The target is a bacterial MoaD/ThiS family protein.

Target sequence: MKVYVTFVGPLAEYAGGVPRVEFDLPEGAVYGDLLEEIDRRFGPSLHERIWDRETKTFQPRILVLGEGRDHEARETPLADGEQIKVIPILAGG

Starting nanobody, numbered sequentially along the chain, as is the target: EVQLVESGGGVVQPGGSLRLSCVASRIPFGLLRVAWYRQTPGNQRDWLATIIGESFRVYADSVKGRFTVSRDNAKNTVYLQMNSLRPEDTALYYCRDSEHGYWGQGTLVTVSS

All structures and binding outcomes here are computed predictions, with no experimental support.

The first variant is Leu32Phe + Ser98Gly. In the starting nanobody, which serves as the reference, Leu32 of CDR1 rests against the target's Pro60, and Ser98 of CDR3 hydrogen bonds to the target's Glu72. The variant is predicted to bind better and becomes the reference. Phe32 covers both Pro60 and Arg61, while the binder's Ile52 loses its contact with Arg61 and Gly98 only grazes Glu72. The broad aromatic ring may more than repay the lost hydrogen bond, but the contributions of the two substitutions cannot be separated.

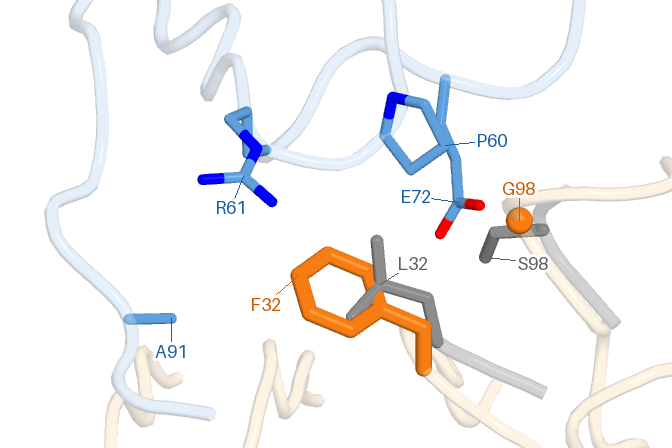
Leu32Phe + Ser98Gly, with old side chains in gray, new ones in orange, and the target's Pro60, Arg61, Glu72 and Ala91 in blue. The close-ups each come from a single predicted structure, whose polar contacts are dashed; the description keeps to bonds found in a majority of the models.

Arg33Lys alters a CDR1 residue that hydrogen bonds to the target backbone at Pro60 and Ile62, lies against Pro60 and forms a salt bridge with the target's Asp70. The result is a large predicted loss, with no reliable binding pose. Lysine retains the positive charge, so charge alone appears insufficient. Its single amino group probably cannot replace the flat guanidinium group of arginine, which donates hydrogen bonds in several directions at once.

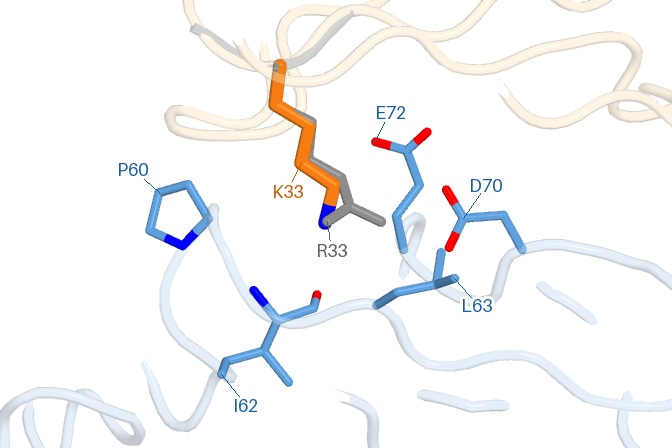
Arg33Lys laid onto the reference pose, beside target residues Pro60, Ile62, Asp70 and Glu72.

In CDR2, Ile52Leu exchanges a side chain that packs against the target's Ile89 for its isomer. The modelled interface deteriorates sharply. Leu52 still touches Ile89, so the contacts do not explain the loss. Shape may matter, since isoleucine branches at the β-carbon, next to the backbone, and leucine one carbon farther out.

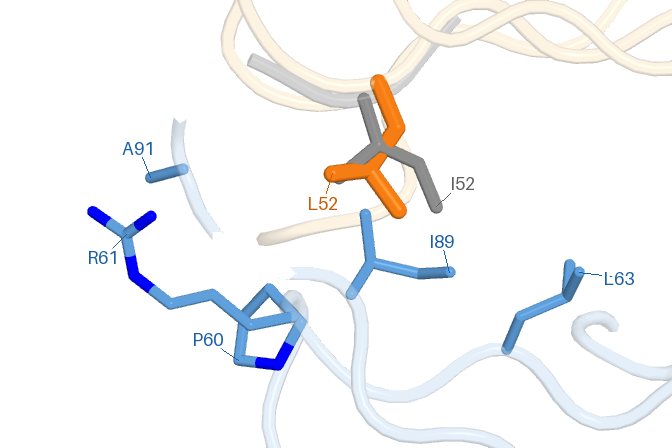
Ile52Leu near target residues Arg61, Leu63 and Ile89.

Phe56Tyr + Arg96Gly changes two separate regions. Phe56 of CDR2 lies on the target's Leu63 and Ile89, while Arg96 of CDR3 contacts the target's Glu72 and Ala73 and forms a salt bridge with the former. This variant is predicted to bind far worse, and no dependable complex emerges. Glycine removes the charge pairing, and tyrosine brings a hydroxyl group to a nonpolar patch. Either could be responsible.

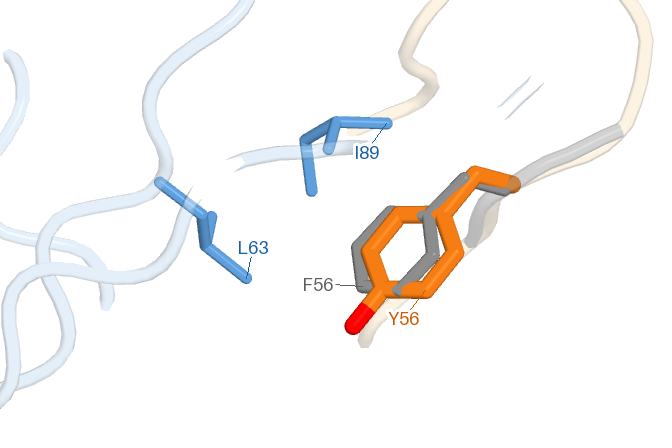
The Phe56Tyr substitution with target residues Leu63 and Ile89.

Glu54His replaces a CDR2 residue that only brushes the target's Gly92. Predicted binding is essentially unchanged, and the reference keeps Glu54. His54 makes no persistent contact with the target. A side chain at the margin of the interface can plausibly change both charge and shape at little cost, because little depends on it.

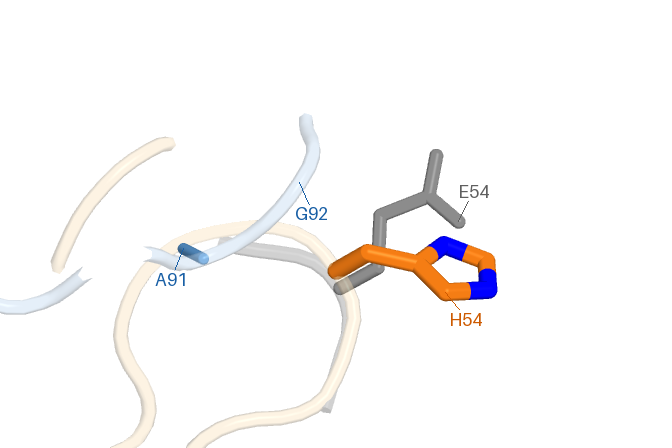
Glu54His next to target residues Ala91 and Gly92.

Arg33Val returns to the binder arginine that links the target's Asp70 to the backbone of Pro60 and Ile62. A large predicted loss follows, and the nanobody cannot be placed on the target with confidence. Valine is short and its side chain cannot hydrogen bond, so it presumably leaves both the carboxylate and the backbone without their partner.

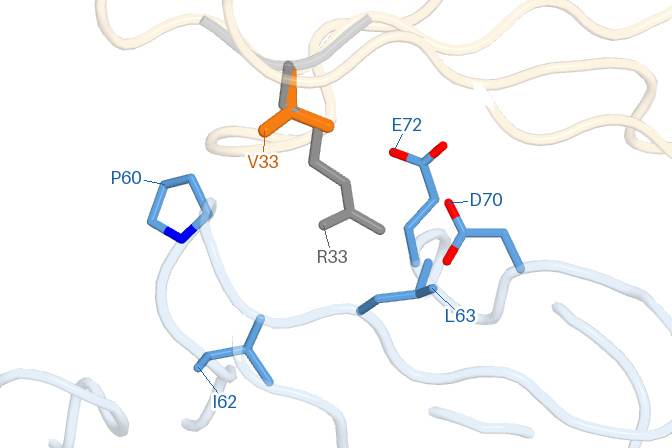
Arg33Val superposed on the reference pose, with target residues Pro60, Ile62 and Asp70.

Thr50 of CDR2 also engages the target's Asp70, through a hydrogen bond. With Thr50Pro, the nanobody is predicted to bind much worse and has no well-defined pose. Proline lacks the hydroxyl group that suits a carboxylate partner. It also restricts the backbone and removes an amide hydrogen, so the local fold may suffer as well.

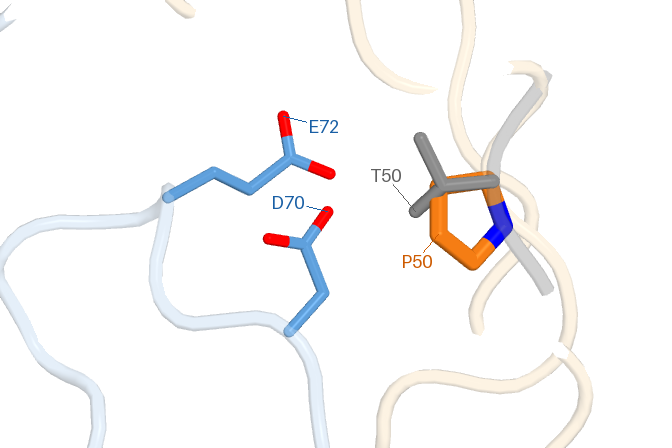
Thr50Pro placed on the reference pose, near the target's Asp70 and Glu72.

Ala35Ser adds a hydroxyl group to a CDR1 residue that makes only glancing contact with the target's Glu72. The modelled interface improves, and this variant, which retains Phe32 and Gly98, is the new reference. Ser35 hydrogen bonds to Glu72. As the only substitution, it can take the credit, and the likely reason is that it supplies a donor to a nearby carboxylate while adding very little bulk.

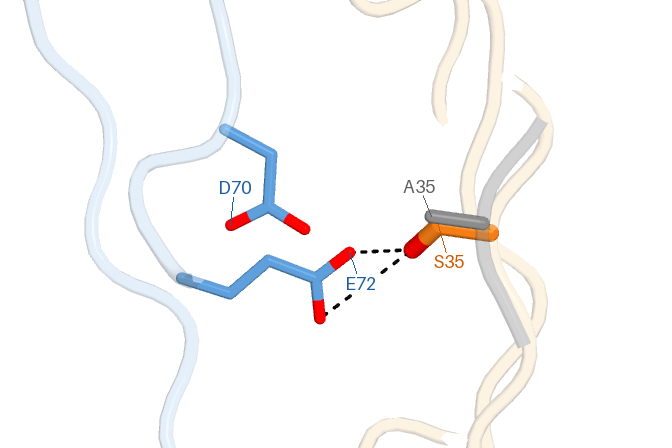
Ala35Ser with target residues Asp70 and Glu72.

Next comes Phe32Pro + Arg96Lys. In the current reference, the binder's Phe32 spreads over the target's Pro60, Arg61 and Ala91, and its Arg96 packs against the target's Glu72 and forms a salt bridge with it. The pair brings a large predicted loss and leaves the binding mode uncertain. Proline gives up the aromatic surface and constrains CDR1, while lysine keeps the charge but changes its reach and geometry. The blame cannot be assigned to either alone.

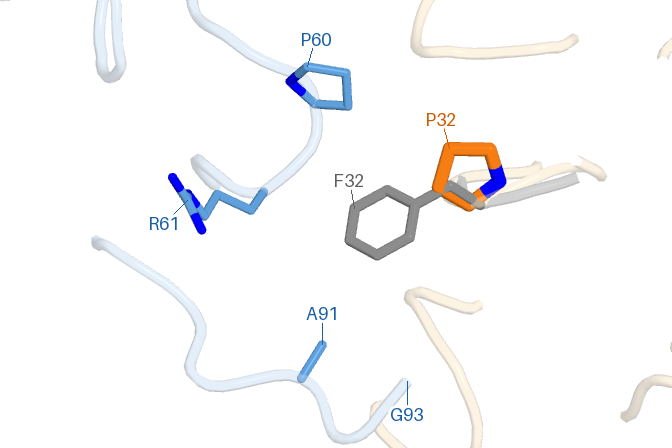
Phe32Pro laid onto the reference pose, beside target residues Pro60, Arg61 and Ala91.

Arg33Trp + Ser35Asp alters two CDR1 residues that share a partner. Arg33 retains its contacts with the target's Pro60 and Ile62 and now forms salt bridges with both Asp70 and Glu72, while Ser35 hydrogen bonds to Glu72. The variant is predicted to bind far worse, with no convincing pose. Together the substitutions remove a positive charge and add a negative one beside an acidic loop, which is probably repulsive. The other results at position 33 suggest that losing arginine could be enough by itself.

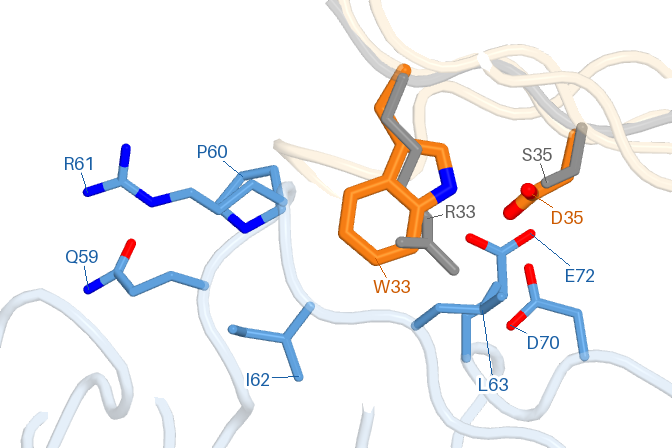
Arg33Trp + Ser35Asp superposed on the reference pose, with target residues including Pro60, Ile62, Asp70 and Glu72.

Ile52Val shortens by one carbon the binder side chain that meets the target's Ile89. The outcome is a predicted loss, though a milder one than with leucine. Val52 still contacts Ile89, and new packing appears between the binder's Trp47 and the target's Gly68, and between the binder's Val58 and the target's Leu63. These additions evidently do not compensate. Valine may fare better than leucine because it preserves the β-branch, yet fill the space less completely than isoleucine.

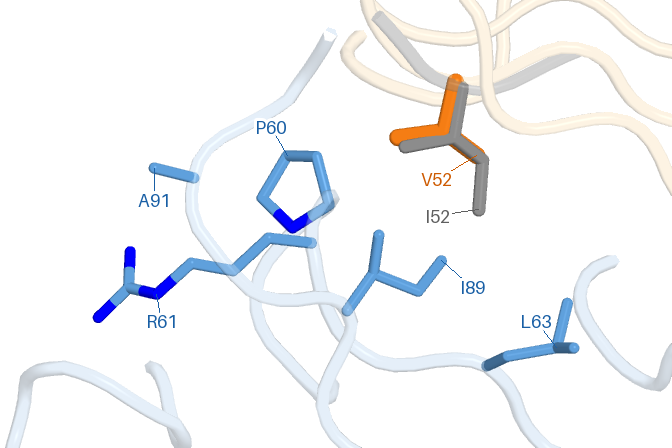
Ile52Val near target residues Arg61, Leu63 and Ile89.

Ser35Glu + Phe56Val replaces both the serine that hydrogen bonds to the target's Glu72 and the ring that covers the target's Leu63 and Ile89. The modelled interface deteriorates severely, to the point that no pose can be trusted. Glutamate would set one carboxylate against another, and valine would cover less of the hydrophobic patch. Both explanations are plausible, and this variant does not distinguish them.

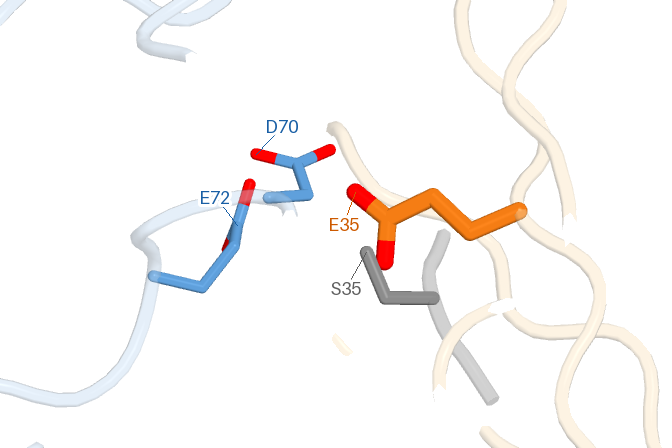
The Ser35Glu substitution beside the target's Asp70 and Glu72.

Gly53Gln + Glu54Thr changes neighbouring CDR2 residues. Gly53 lightly touches the target's Ala91, and Glu54 has no lasting contact in this reference. The variant is predicted to bind worse. Gln53 packs against Ala91 and Thr54 grazes the target's Gly93, but the binder's Arg33 no longer packs against Pro60. Since position 54 tolerates histidine, the glycine replacement is the likelier cause, perhaps by shifting the loop, although it is not tested alone. A new contact at the edge need not improve the interface as a whole.

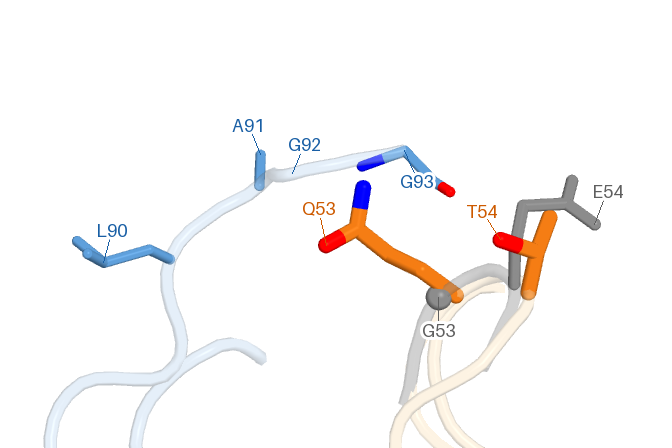
Gly53Gln + Glu54Thr along the target segment from Leu90 to Gly93.

Arg33Ala reduces to a methyl group the side chain that joins the target's Pro60 and Ile62 backbone to its Asp70 and Glu72. The predicted loss is again large, and no credible complex forms in the model. Alanine is unlikely to clash with anything, so the result points to the missing interactions of arginine as the problem.

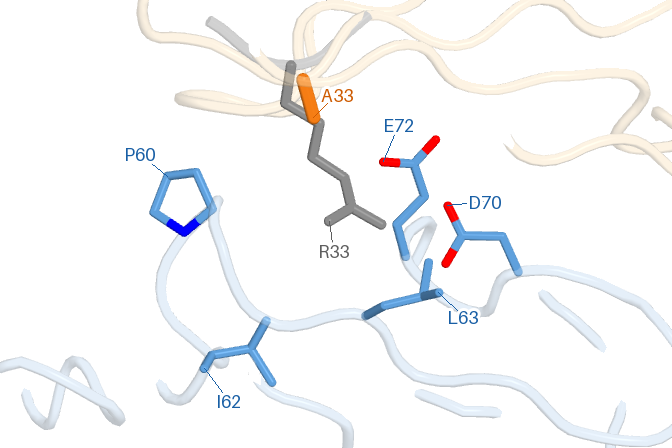
Arg33Ala placed on the reference pose, with target residues Pro60, Ile62, Asp70 and Glu72.

Thr50Arg puts a positive charge where the binder's threonine hydrogen bonds to the target's Asp70. The nanobody is predicted to bind far worse, and its position on the target becomes unresolved. Although the charge complements Asp70, the long side chain may not fit where threonine does. It could also crowd the binder's Arg33, which already pairs with that carboxylate.

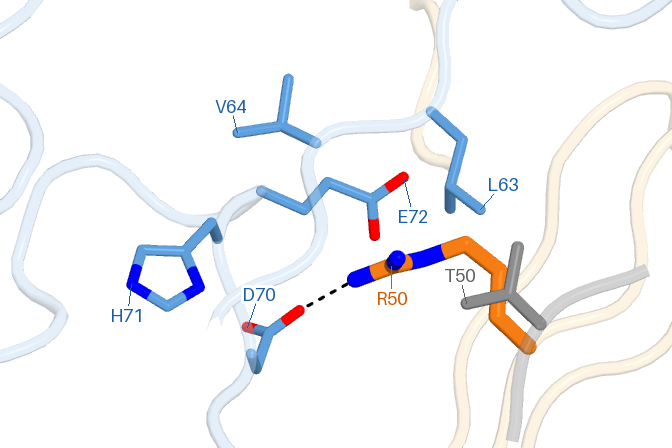
Thr50Arg among target residues Leu63, Asp70, His71 and Glu72.

With Ile52Arg, a long, charged side chain replaces the isoleucine lying against the target's Ile89. The modelled interface deteriorates greatly, leaving no reliable pose. A guanidinium group is probably ill suited to this nonpolar contact, and may also be repelled by the target's nearby Arg61. Together with leucine and valine, the result suggests that the site selects for both hydrophobicity and a particular shape.

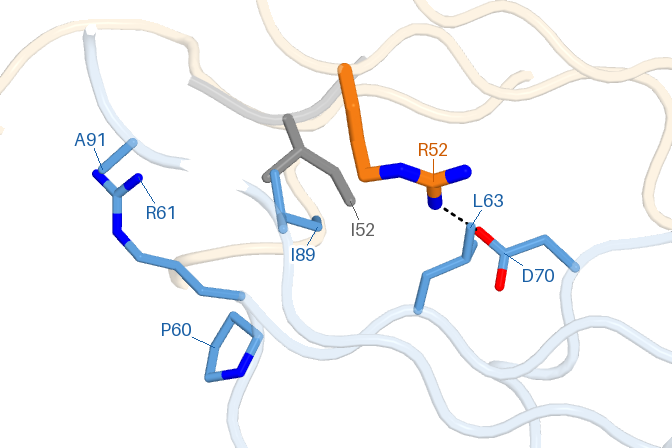
Ile52Arg near target residues Arg61, Leu63, Asp70 and Ile89.

Ser35Gly + Gly53Asp removes the side chain that hydrogen bonds to the target's Glu72 and adds one where glycine skims the target's Ala91. A large predicted loss results, without a well-supported binding mode. The missing hydrogen bond may be only part of the reason, because earlier references do without it at position 35. Added flexibility at that position, or a charged side chain at position 53, could also contribute.

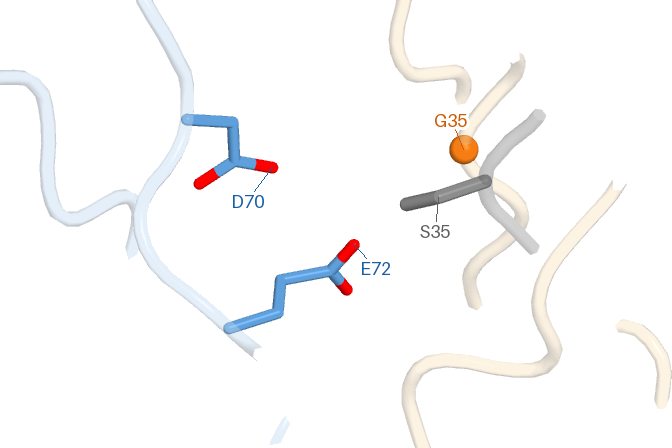
The Ser35Gly substitution near the target's Asp70 and Glu72.

Thr50Ile keeps the β-branch of the binder residue that hydrogen bonds to the target's Asp70, but makes it nonpolar. This variant is predicted to bind much worse. Ile50 makes only faint contact with the target's Leu63, Asp70 and Glu72. In the binder framework, Trp47 gains packing against the target's Gly68, and Tyr37 loses its packing against Glu72. Proline, arginine and isoleucine all fare badly at position 50, which suggests a need for a compact hydrogen-bond donor.

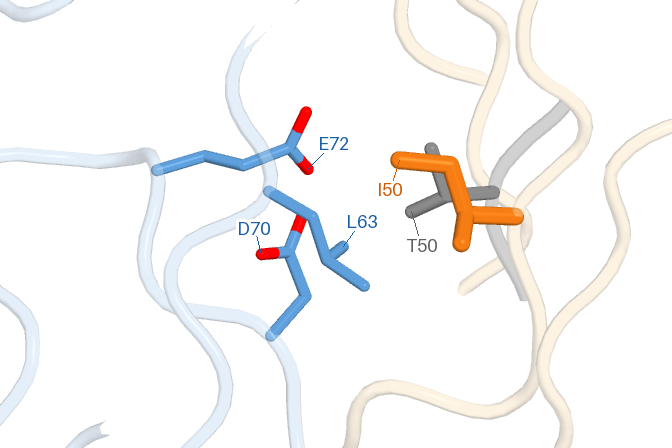
Thr50Ile with target residues Leu63, Asp70 and Glu72.

In CDR3, Glu99Val replaces an acidic residue that rests against the target's Pro60. The substitution gives a predicted gain, and the variant becomes the reference. Val99 keeps the contact with Pro60, while the binder's Arg33 gains packing against the target's Glu72 and Tyr37 loses it. The contacts alone do not clearly account for the gain. A nonpolar side chain probably suits the proline ring better, and removing a negative charge may help on a surface that includes an acidic loop.

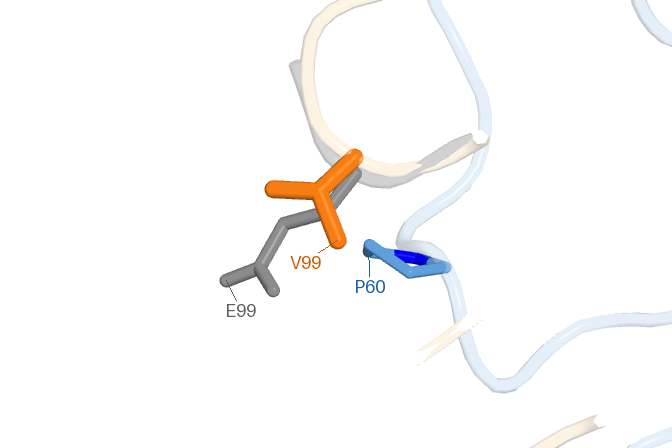
Glu99Val beside the target's Pro60.

The best design overall is therefore Leu32Phe + Ala35Ser + Ser98Gly + Glu99Val. Its interface is modelled with confidence, and it is predicted to bind far better than the starting nanobody.

Final sequence: EVQLVESGGGVVQPGGSLRLSCVASRIPFGLFRVSWYRQTPGNQRDWLATIIGESFRVYADSVKGRFTVSRDNAKNTVYLQMNSLRPEDTALYYCRDGVHGYWGQGTLVTVSS

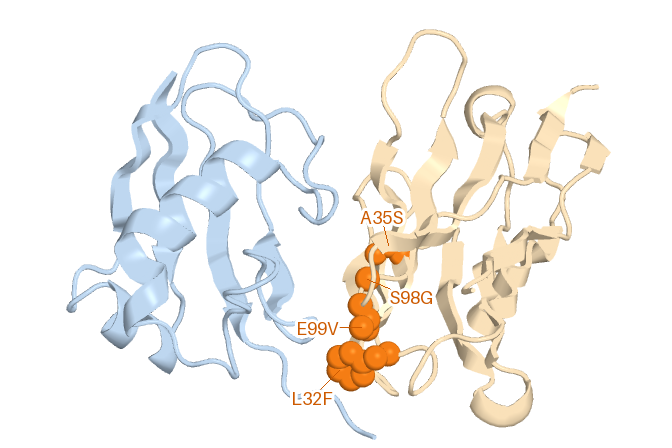
The whole final complex, with the target in pale blue, the binder in pale orange and the side chains that differ from the start as orange spheres.

Against this target, the predictions favor a binder that gives the loop residues Asp70 and Glu72 well-placed donors and positive charges. The binder's Arg33 is central, pairing with both carboxylates and hydrogen bonding to the target backbone at Pro60 and Ile62, and even lysine does not replace it. Small hydroxyl-bearing side chains complete the network, with Thr50 directed at Asp70 and Ser35 at Glu72. The binder's Tyr37 and Arg96 also engage Glu72, although Arg96 is only ever changed alongside another residue. Framework residues, none of them varied, extend the interface: Trp47 lies on the target's Gly68, Arg69 and Asp70, Arg45 pairs with its Glu75, and Gln44 rests on its Pro77.

Beside this polar network, the predictions favor closely fitted nonpolar side chains. The binder's Phe32 and Val99 cover the target's Pro60, with Phe32 also reaching Arg61 and Ala91. Its Ile52 meets the target's Ile89, and its Phe56 spans Leu63 and Ile89. Position 54 appears tolerant. The changes to avoid are replacing Arg33, putting a bulky or nonpolar residue at position 50, and altering the shape or charge of Ile52. On the weaker evidence of paired substitutions, the predictions also argue against an acidic residue at position 35, a side chain at position 53, and giving up Arg96 or the phenylalanines at positions 32 and 56.